# Design review: an antibody Fv against an ArsR-family regulator

The binder covered a patch of helices, loops and short stretches of strand on an ArsR-family transcriptional regulator from Nitrobacteraceae. On this surface, leucine, valine and proline side chains lay among many charged and polar ones.

Target sequence: MFDADNQNSQLLLTNALQALANANTRKIVELLAEGPRSSHELVQVLDSSGEKIRAAMQILQTVGLVSEGKSREGTVYLFNPAGLNLARSWLDRVNFIVDGLGQ

Starting design: VH: EVQLVQSGAEVKKPGASVKVSCKASGYKFTSHDIHWVRQAPGQGLEWIGGIVIVVDTPKYRQKFQGRVTMTADTSTSTVYMELSSLRSEDTAVYYCARPRWLLVLVDDPDNIEVWGQGTLVTVSS VL: DVQVTQSPSSLSASVGDRVTITCRSSQSLQYDDGVNHLSWYLHKPGKAPQLLIYEASTRASGVPDRFSGSGSGTDFTLTISSLQPEDFATYYCMQYNRYPFTFGQGTKVEIK

Predicted structure:
């Protein structure tokens, strides 16, 4: 029997999936998975604006995918892989259903 | 010992295409961009474009848009620059380069700028 | 595109001279964090360009301390405090604040 979904966990899962539904947000996650990035580099690679990058970072920080750190050149963004845990677990549950028990 | 090794010299006729390779070694290929710079005889340095490899995103100088294609093959750690509809003014030495990271959390002695040896492309009738 | 313009286009100098080259950008190269995204290169015929200075004023690894960079925003300067025989070359500034990256037209430093 599957555990009944916690309403907070379903909201957090929904927010994480909504954040990742944007192509620019997925590019940000991929860039940060390679290493820390400044907002300048994100603006540059995505051909975006500081305003749009700051808004995306607030969303990604709220869902736990990104955190801020410090470098010699100032504030940087870091990827937090733990922020994928709910989405990963949900995908694993779906795959388990499709593959059948023990498959 | 980061290295970029380019393919050999090419002689082409006007209207043809050329594809120059740049094989990277000594580092994680997706961790840095690769840029292309040329110098025609008697001219200054000219940035052609680059590719942000981890997100497969090329960036081109507008004057080359429509004639240049930059691609990366992660299985061989090789970047390609293809230039089509060649003209005599495209005669130049073409360099690939790996810039340093634009952002450094920790100084890494291997986070240096590295250049390929250059590839002469000659376009002549 | 961001335009960068060097001055002078060429100069003649003797070993031991102080040399100053300027670079002016059509847009600020300084990002909100205070970092100026301008680099300086040395280029000799038959060799790949060599990075001298990045972030307007930071010397690249292995570059002699006679090379220094200064400036911010739109106006930048490369200074060679005491010119050596190996410093006769063409010098370029390059902006890397926004794509496409752009080089200045170059400054040829020749022996007097």
């Amino acid at each position: 029997m599957f555990d009944a979904d916690n309403q907070n966990s379903q909201l957090l899962l929904t927010n994480a999936l909504q954040a990742l539904a944007n192509a620019n947000t997925r590019k940000i996650v991929e860039l940060l998975a390679e290493g820390p990035r400044s907002s300048h580099e994100l603006v540059q690679v995505l051909d975006s604006s500081g305003e749009k990058i700051r808004a995306a970072m607030q969303i990604l920080q709220t869902v736990g995918l990104v955190s801020e750190g410090k470098s010699r050149e100032g504030t940087v963004y870091l990827f937090n892989p733990a922020g994928l845990n709910l989405a990963r677990s949900w995908l694993d549950r779906v795959n388990f259903i499709v593959d059948g028990l023990g498959q | 010992e980061v290295q970029l090794v380019q393919s050999g010299a090419e002689v082409k006729k006007p209207g043809a295409s050329v594809k120059v390779s740049c094989k990277a070694s000594g580092y994680k290929f997706t961790s840095h961009d690769i840029h292309w710079v040329r110098q025609a005889p008697g001219q200054g340095l000219e940035w052609i474009g680059g590719i942000v490899i981890v997100v497969d995103t090329p960036k081109y100088r507008q004057k080359f848009q429509g004639r240049v294609t930059m691609t990366a093959d992660t299985s061989t750690s090789t970047v390609y620059m293809e230039l089509s509809s060649l003209r005599s003014e495209d005669t130049a030495v073409y360099y690939c380069a790996r810039p340093r990271w634009l952002l450094v959390l920790v100084d890494d002695p291997d986070n240096i700028e590295v250049w390929g040896q250059g590839t002469l492309v000659t376009v002549s009738s | 595109d961001v335009q960068v313009t060097q001055s002078p286009s060429s100069l003649s100098a003797s070993v031991g001279d102080r040399v100053t080259i300027t670079c002016r950008s059509s847009q600020s190269l300084q990002y909100d964090d205070g970092v100026n995204h301008l680099s300086w290169y040395l280029h000799k015929p038959g060799k790949a360009p060599q990075l001298l200075i990045y972030e307007a004023s930071t010397r690249a690894s292995g570059v002699p301390d006679r090379f220094s960079g200064s400036g911010s925003g739109t106006d930048f300067t490369l200074t060679i405090s005491s010119l050596q025989p190996e410093d006769f070359a063409t010098y370029y500034c390059m902006q890397y604040n926004r794509y496409p990256f752009t080089f200045g037209q170059g400054t040829k430093v020749e022996i007097k």

All structures here were modeled, so every effect on binding is a prediction and not a measurement. Binder residues carry H: for the heavy chain or L: for the light chain, and target residues have no prefix. Numbering is sequential along each chain. Each step compared one replacement with the reference, the best design up to that point.

## 1. H:T57I

H:Thr57, in CDR-H2, only grazed Lys27 and Val45. Its replacement by isoleucine was computed to be favorable and entered the reference. H:Ile57 remained in light contact with both and also reached Leu46, while the backbone of L:Tyr96 and L:Asn97 lost hydrogen bonds to Gln44. A nonpolar side chain probably suited these largely aliphatic neighbors better than a hydroxyl did.

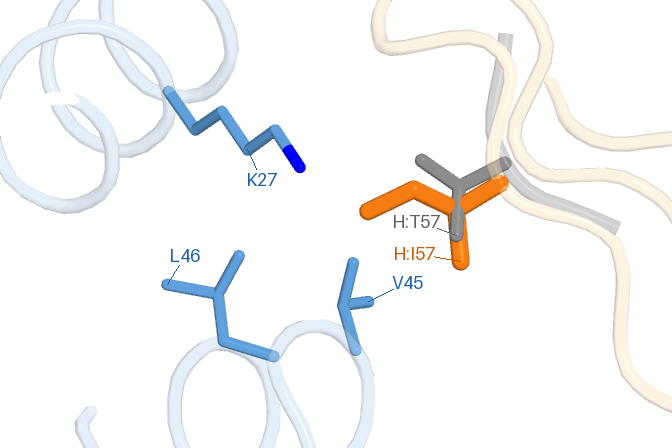
H:T57I with the old side chain in gray, the new one in orange, and target residues Lys27, Val45 and Leu46 in blue. Throughout, dashed lines are the polar contacts of just the one model drawn; the discussion ignores those that don't recur across predictions.

## 2. L:V35K

In CDR-L1, L:Val35 rested against Glu73. Lysine here ranked worse and was dropped. It kept the contact and added a salt bridge to Glu73, but among other shifts H:Trp101 lost its packing against Arg37, as did L:Tyr31 against Ser39. An exposed ion pair may have been poor compensation for losing a compact nonpolar residue.

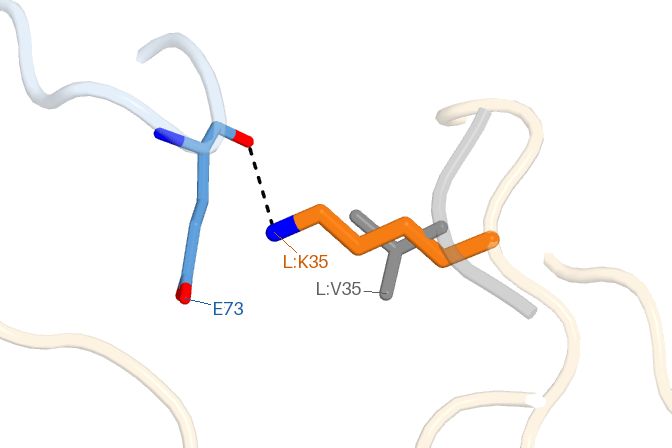
L:V35K beside target residue Glu73.

## 3. H:V52Y

H:Val52 of CDR-H2 lay against Val45. Tyrosine was predicted to be neutral, so valine stayed. The ring still met Val45, while H:Arg100 gained a salt bridge to Glu73, H:Leu103 withdrew from Pro36 and Val76, and like charges drew closer elsewhere. These changes may have canceled out.

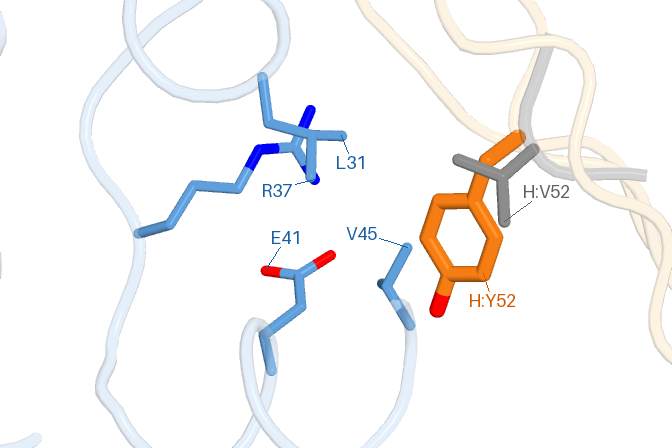
H:V52Y among target residues Leu31, Arg37, Glu41 and Val45.

## 4. H:V104T

H:Val104, in CDR-H3, leaned on Glu73. The threonine variant ranked better and became the reference. H:Thr104 itself hardly reached Glu73, but H:Leu103 gained contact with Ser38 and Glu73, and L:His37 formed a hydrogen bond to His40. Threonine has nearly the shape of valine, and its hydroxyl was plausibly more comfortable beside a charged loop.

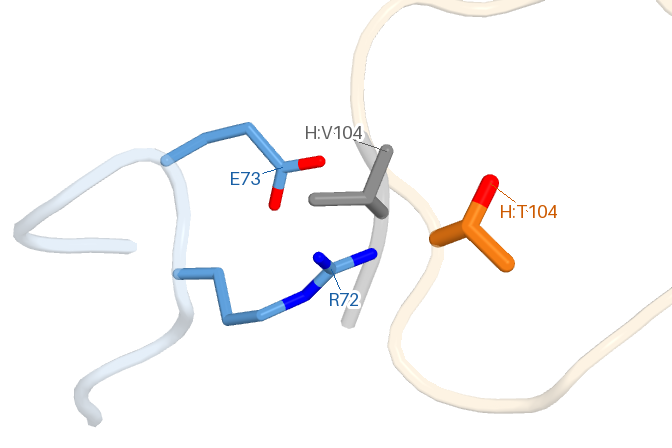
H:V104T near target residues Arg72 and Glu73.

## 5. L:N97E

L:Asn97 of CDR-L3 hydrogen-bonded to His40 through both backbone and side chain. Glutamate was predicted to be deleterious and was not kept. The bonds to His40 survived, although H:Leu102 lost its packing against Glu41. A negative charge near the helix bearing Glu41 may have carried a cost without adding an interaction.

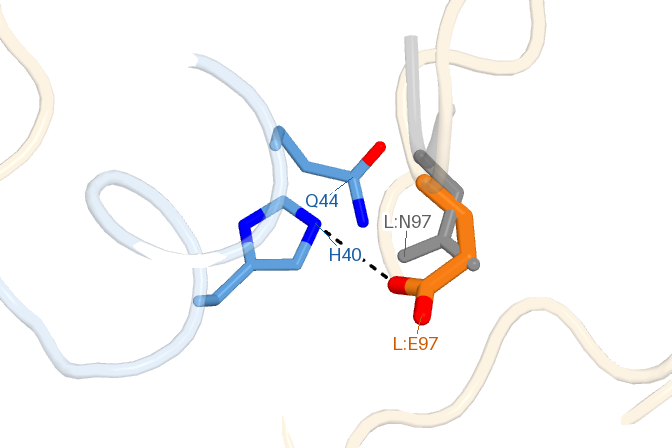
L:N97E with target residues His40 and Gln44.

## 6. H:T30K

In CDR-H1, H:Thr30 made a hydrogen bond to Glu34. The lysine replacement was computed to be unfavorable, leaving the reference unchanged. Despite its complementary charge, H:Lys30 only brushed Glu34, and H:Leu103 lost contact with Arg37. A long, flexible side chain was probably a poor substitute for a short, well-placed hydroxyl.

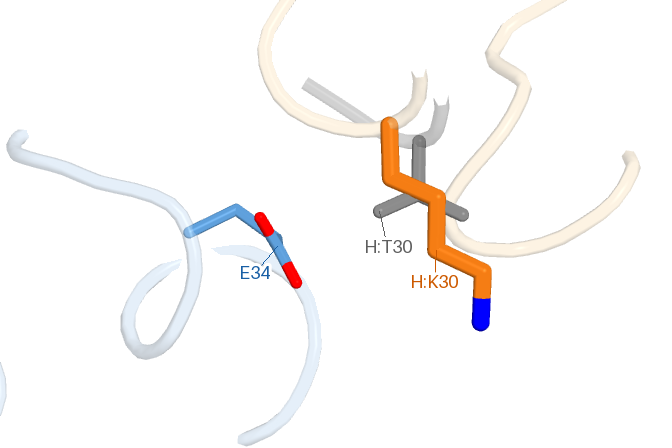
H:T30K beside target residue Glu34.

## 7. L:Y31D

L:Tyr31 of CDR-L1 hydrogen-bonded to Ser39 and lay across Ser39 and His40. Aspartate ranked about the same, and tyrosine was retained. L:Asp31 touched His40 but not Ser39, while nearby L:Asp33 settled against Gly74. That new contact may have offset the loss.

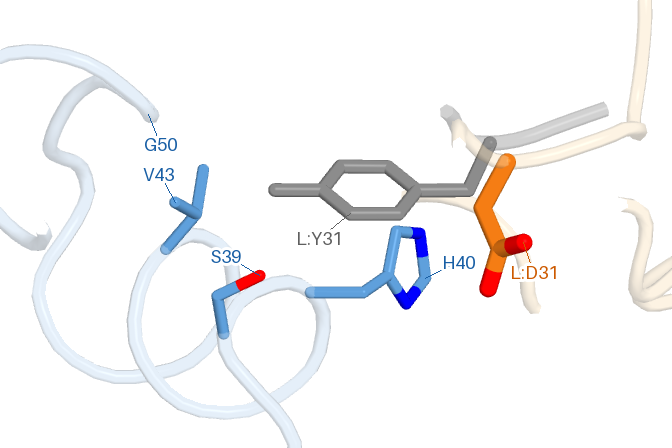
L:Y31D with target residues Ser39, His40, Val43 and Gly50.

## 8. L:V35T

In the current reference, L:Val35 made only glancing contact with Glu73. Threonine ranked worse and was set aside. Its own contact was similarly faint, and H:Leu105 gained Leu78, but the hydrogen bond from L:His37 to His40 disappeared along with some packing at Ser39 and Glu41. Together with the lysine result, this suggested that a nonpolar residue here helped position CDR-L1.

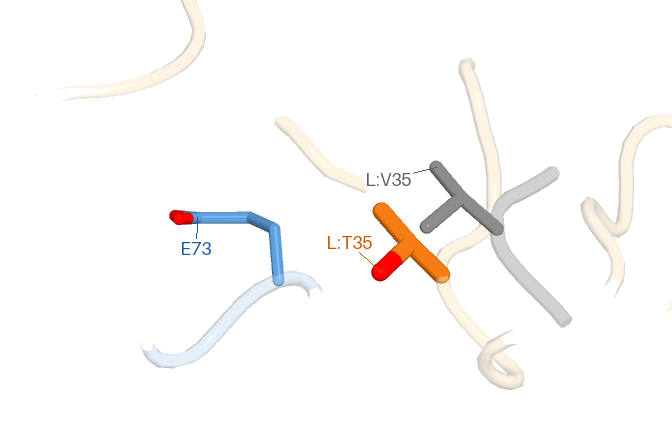
L:V35T near target residue Glu73.

## 9. H:V55K

H:Val55, in CDR-H2, nestled against Lys27 and Leu31. Lysine was predicted to be strongly deleterious and was rejected. The variant could not be placed reliably on the target, so its contacts were unknown. A long cation would probably have been repelled by Lys27 and poorly matched to Leu31.

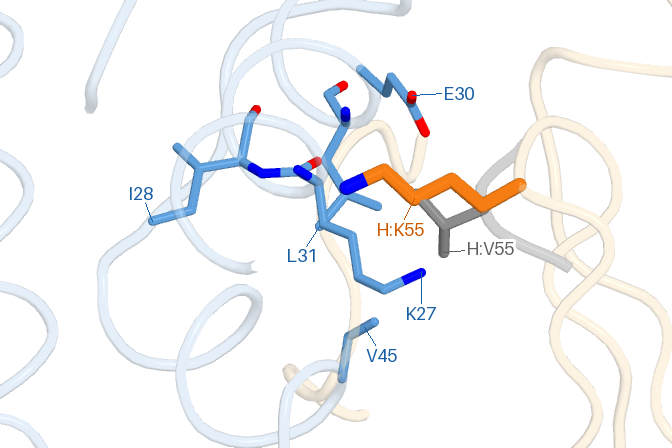
H:V55K overlaid on the reference pose, with target residues Lys27, Ile28, Glu30, Leu31 and Val45.

## 10. H:L103A

H:Leu103 of CDR-H3 spread across Pro36, Arg37, Ser38, Glu73 and Val76. Alanine was predicted to be beneficial and was carried forward. It retained only Arg37 and Val76, and H:Leu102 loosened from Glu41, but H:Leu105 reached Leu78 and H:Asp107 formed a salt bridge with Arg72. Removing bulk apparently let the rest of the loop seat better.

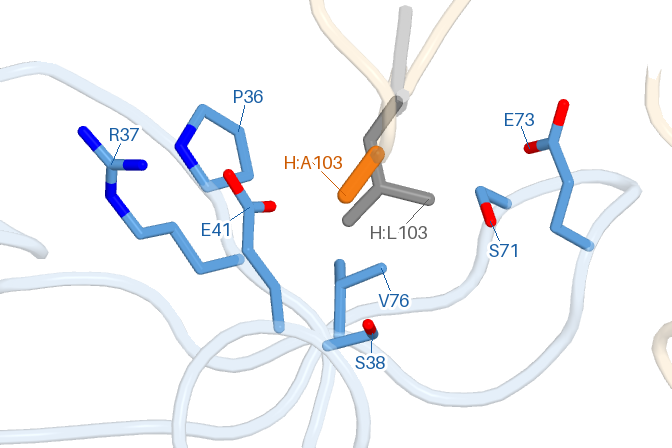
H:L103A among target residues Pro36, Arg37, Ser38, Glu73 and Val76.

## 11. L:Y96L

L:Tyr96, in CDR-L3, scarcely touched His40. Leucine was computed to be unfavorable, so tyrosine remained. The contact with His40 stayed marginal, and H:Leu102 regained its packing against Glu41. These contacts did not explain the result.

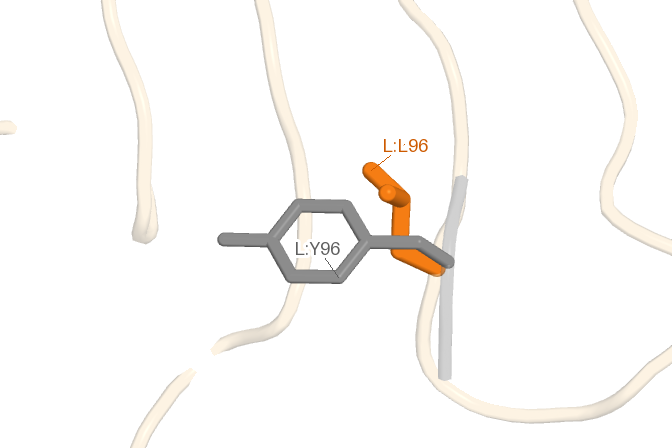
L:Y96L, with no target residue close enough to be drawn.

## 12. H:T30H

This step put histidine in place of H:Thr30, the hydrogen-bond partner of Glu34. The variant ranked worse and was not adopted. H:His30 both bonded to Glu34 and pressed against it, and H:Leu102 gained contact with Glu41, so the contacts offered no clear cause. Since lysine had also ranked worse, the position may have preferred a small side chain.

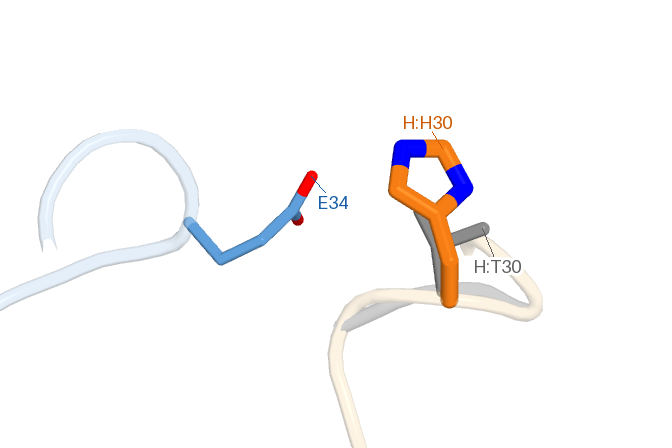
H:T30H beside target residue Glu34.

## 13. L:H37L

L:His37 of CDR-L1 lay against His40 and hydrogen-bonded to it. The leucine replacement was predicted to be deleterious, and the reference stood. L:Leu37 only skimmed His40, L:Tyr31 let go of Ser39, and L:Asn97 lost its side-chain bond to His40. Leucine's side chain cannot form hydrogen bonds, which probably loosened this whole polar network.

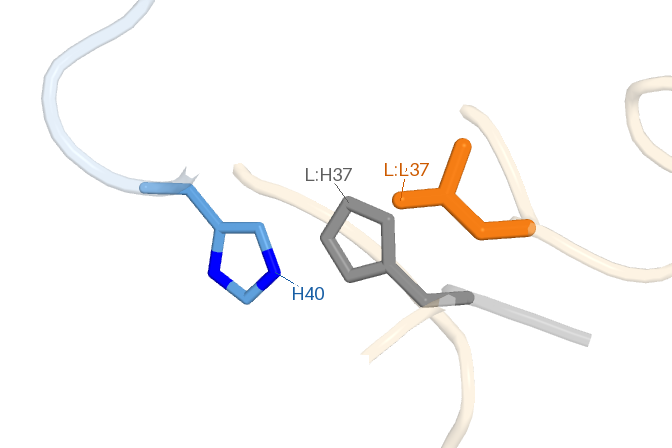
L:H37L next to target residue His40.

## 14. H:R100N

H:Arg100, in CDR-H3, sat close to the like charge of Arg72. Asparagine ranked far worse and was discarded. It made no lasting target contact, and neighboring H:Trp101 lost its packing against Glu34, Gly35 and Arg37. The arginine may have held the loop in a shape that presented the tryptophan, a role outweighing any repulsion.

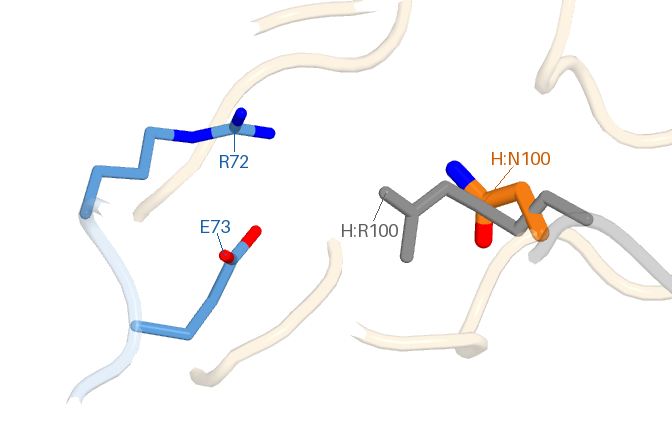
H:R100N with target residues Arg72 and Glu73.

## 15. H:L102Y

H:Leu102 of CDR-H3 lightly touched Glu41 and Glu73. With tyrosine, the predicted effect was neutral, and leucine was kept. H:Tyr102 merely grazed Glu41, and contacts elsewhere were unchanged. The position seemed peripheral enough to accept a larger ring.

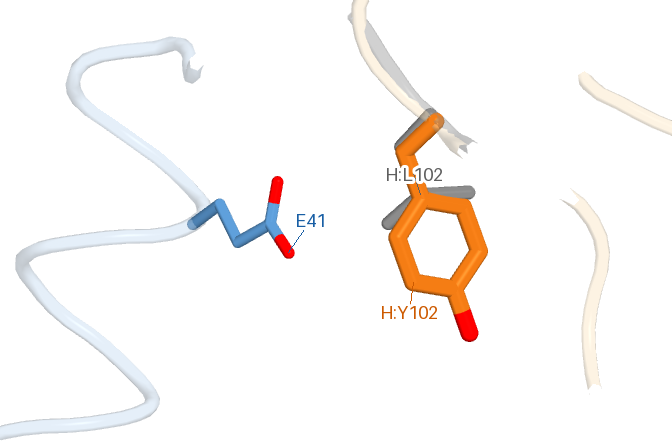
H:L102Y near target residue Glu41.

## 16. H:V55H

Histidine replaced H:Val55, which sat against Lys27 and Leu31. This was computed to be highly unfavorable, and valine stayed. As with lysine, no dependable binding arrangement emerged. Histidine is mostly uncharged at neutral pH, so bulk or polarity was probably enough to disrupt this site.

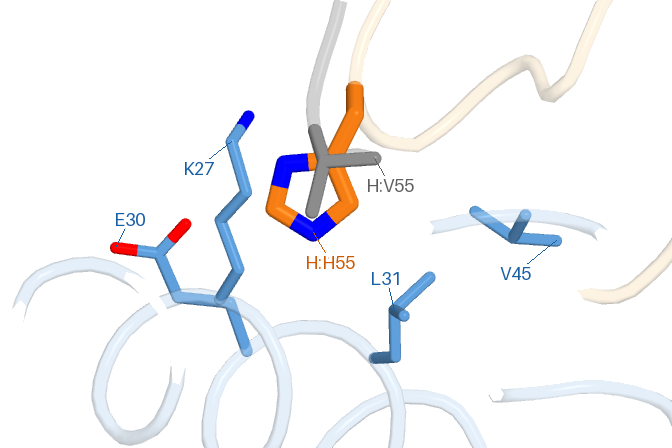
H:V55H overlaid on the reference pose, with target residues Lys27, Glu30, Leu31 and Val45.

## 17. L:N97S

Serine was tried at L:Asn97, whose backbone and side chain bonded to His40. The variant ranked level with the reference and was not carried forward. L:Ser97 preserved those bonds, while CDR-L1 rearranged: L:Tyr31 left Ser39, L:Val35 moved from Glu73 to Arg72, and L:His37 engaged Glu73. Given the glutamate result, a small, uncharged polar residue appeared to suit the position.

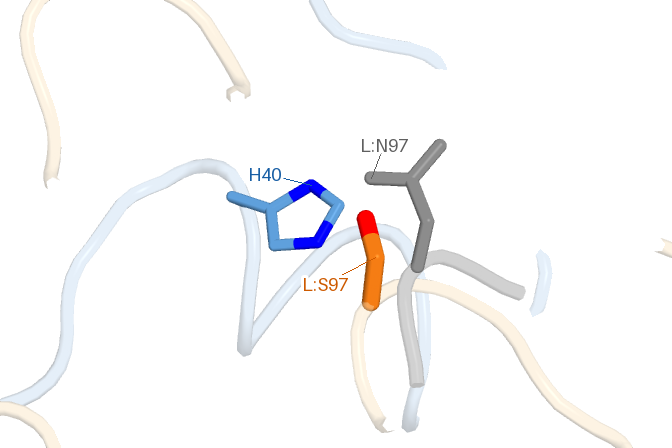
L:N97S beside target residue His40.

## 18. H:L105W

H:Leu105, in CDR-H3, rested on Pro36 and Leu78. Tryptophan was computed to be unfavorable and was not retained. It touched the same residues and H:Leu102 regained Glu41, but the salt bridge from H:Asp107 to Arg72 was lost. The larger ring may have shifted the loop enough to break that pairing.

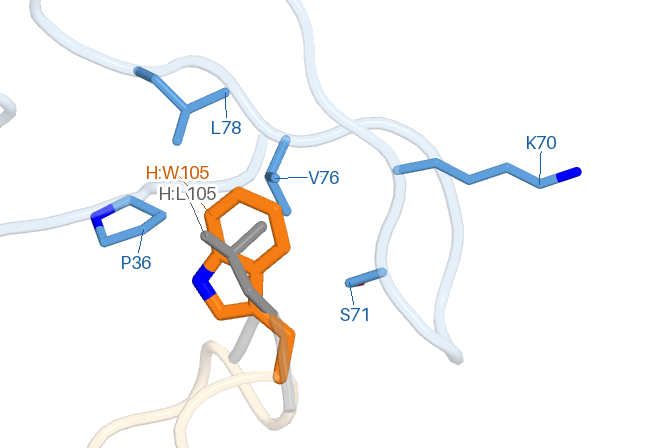
H:L105W among target residues Pro36, Lys70, Ser71, Val76 and Leu78.

## The final design

The best design was H:T57I+H:L103A+H:V104T. It ranked far better than the start, and its interface was predicted with moderate confidence.

Final sequence: VH: EVQLVQSGAEVKKPGASVKVSCKASGYKFTSHDIHWVRQAPGQGLEWIGGIVIVVDIPKYRQKFQGRVTMTADTSTSTVYMELSSLRSEDTAVYYCARPRWLATLVDDPDNIEVWGQGTLVTVSS VL: DVQVTQSPSSLSASVGDRVTITCRSSQSLQYDDGVNHLSWYLHKPGKAPQLLIYEASTRASGVPDRFSGSGSGTDFTLTISSLQPEDFATYYCMQYNRYPFTFGQGTKVEIK

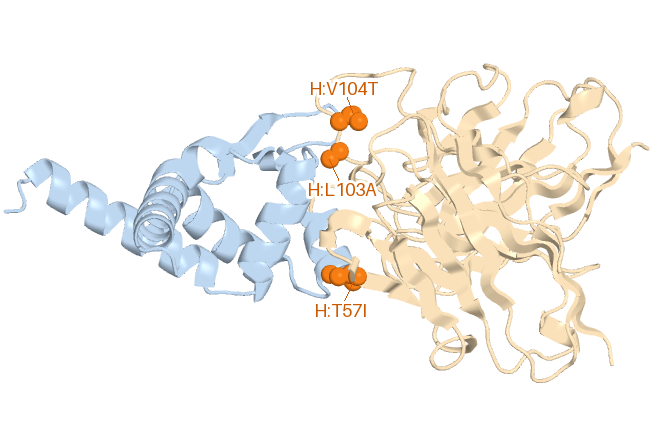
The whole final complex, with the target in pale blue, the binder in pale orange and the side chains of H:T57I+H:L103A+H:V104T as orange spheres.

## What this target wants from a binder

Against Lys27, Leu31 and Val45, the predictions favored an aliphatic CDR-H2 face, with compact valine at H:55 and isoleucine at H:57. Glu34 paired with H:Lys28 and was better served by threonine at H:30 than by lysine or histidine.

In CDR-H3, the favored arrangement laid H:Trp101 along Glu34 to Arg37 and kept H:Arg100 beside it. It combined small H:Ala103, polar H:Thr104 and medium-sized, nonpolar H:Leu105 with an acidic H:Asp107 facing Arg72. On the light chain, the predictions favored hydrogen-bonding partners for His40, namely L:His37 and either asparagine or serine at L:97, along with retention of L:Val35 and L:Tyr96. Positions H:52, H:102 and L:31 each tolerated the one alternative tried.

The predictions argued most strongly against a large polar residue at H:55 and against exchanging H:Arg100 for asparagine. They also disfavored extra bulk at H:105, glutamate at L:97 and lysines added at H:30 or L:35, even though those positions faced acidic target residues.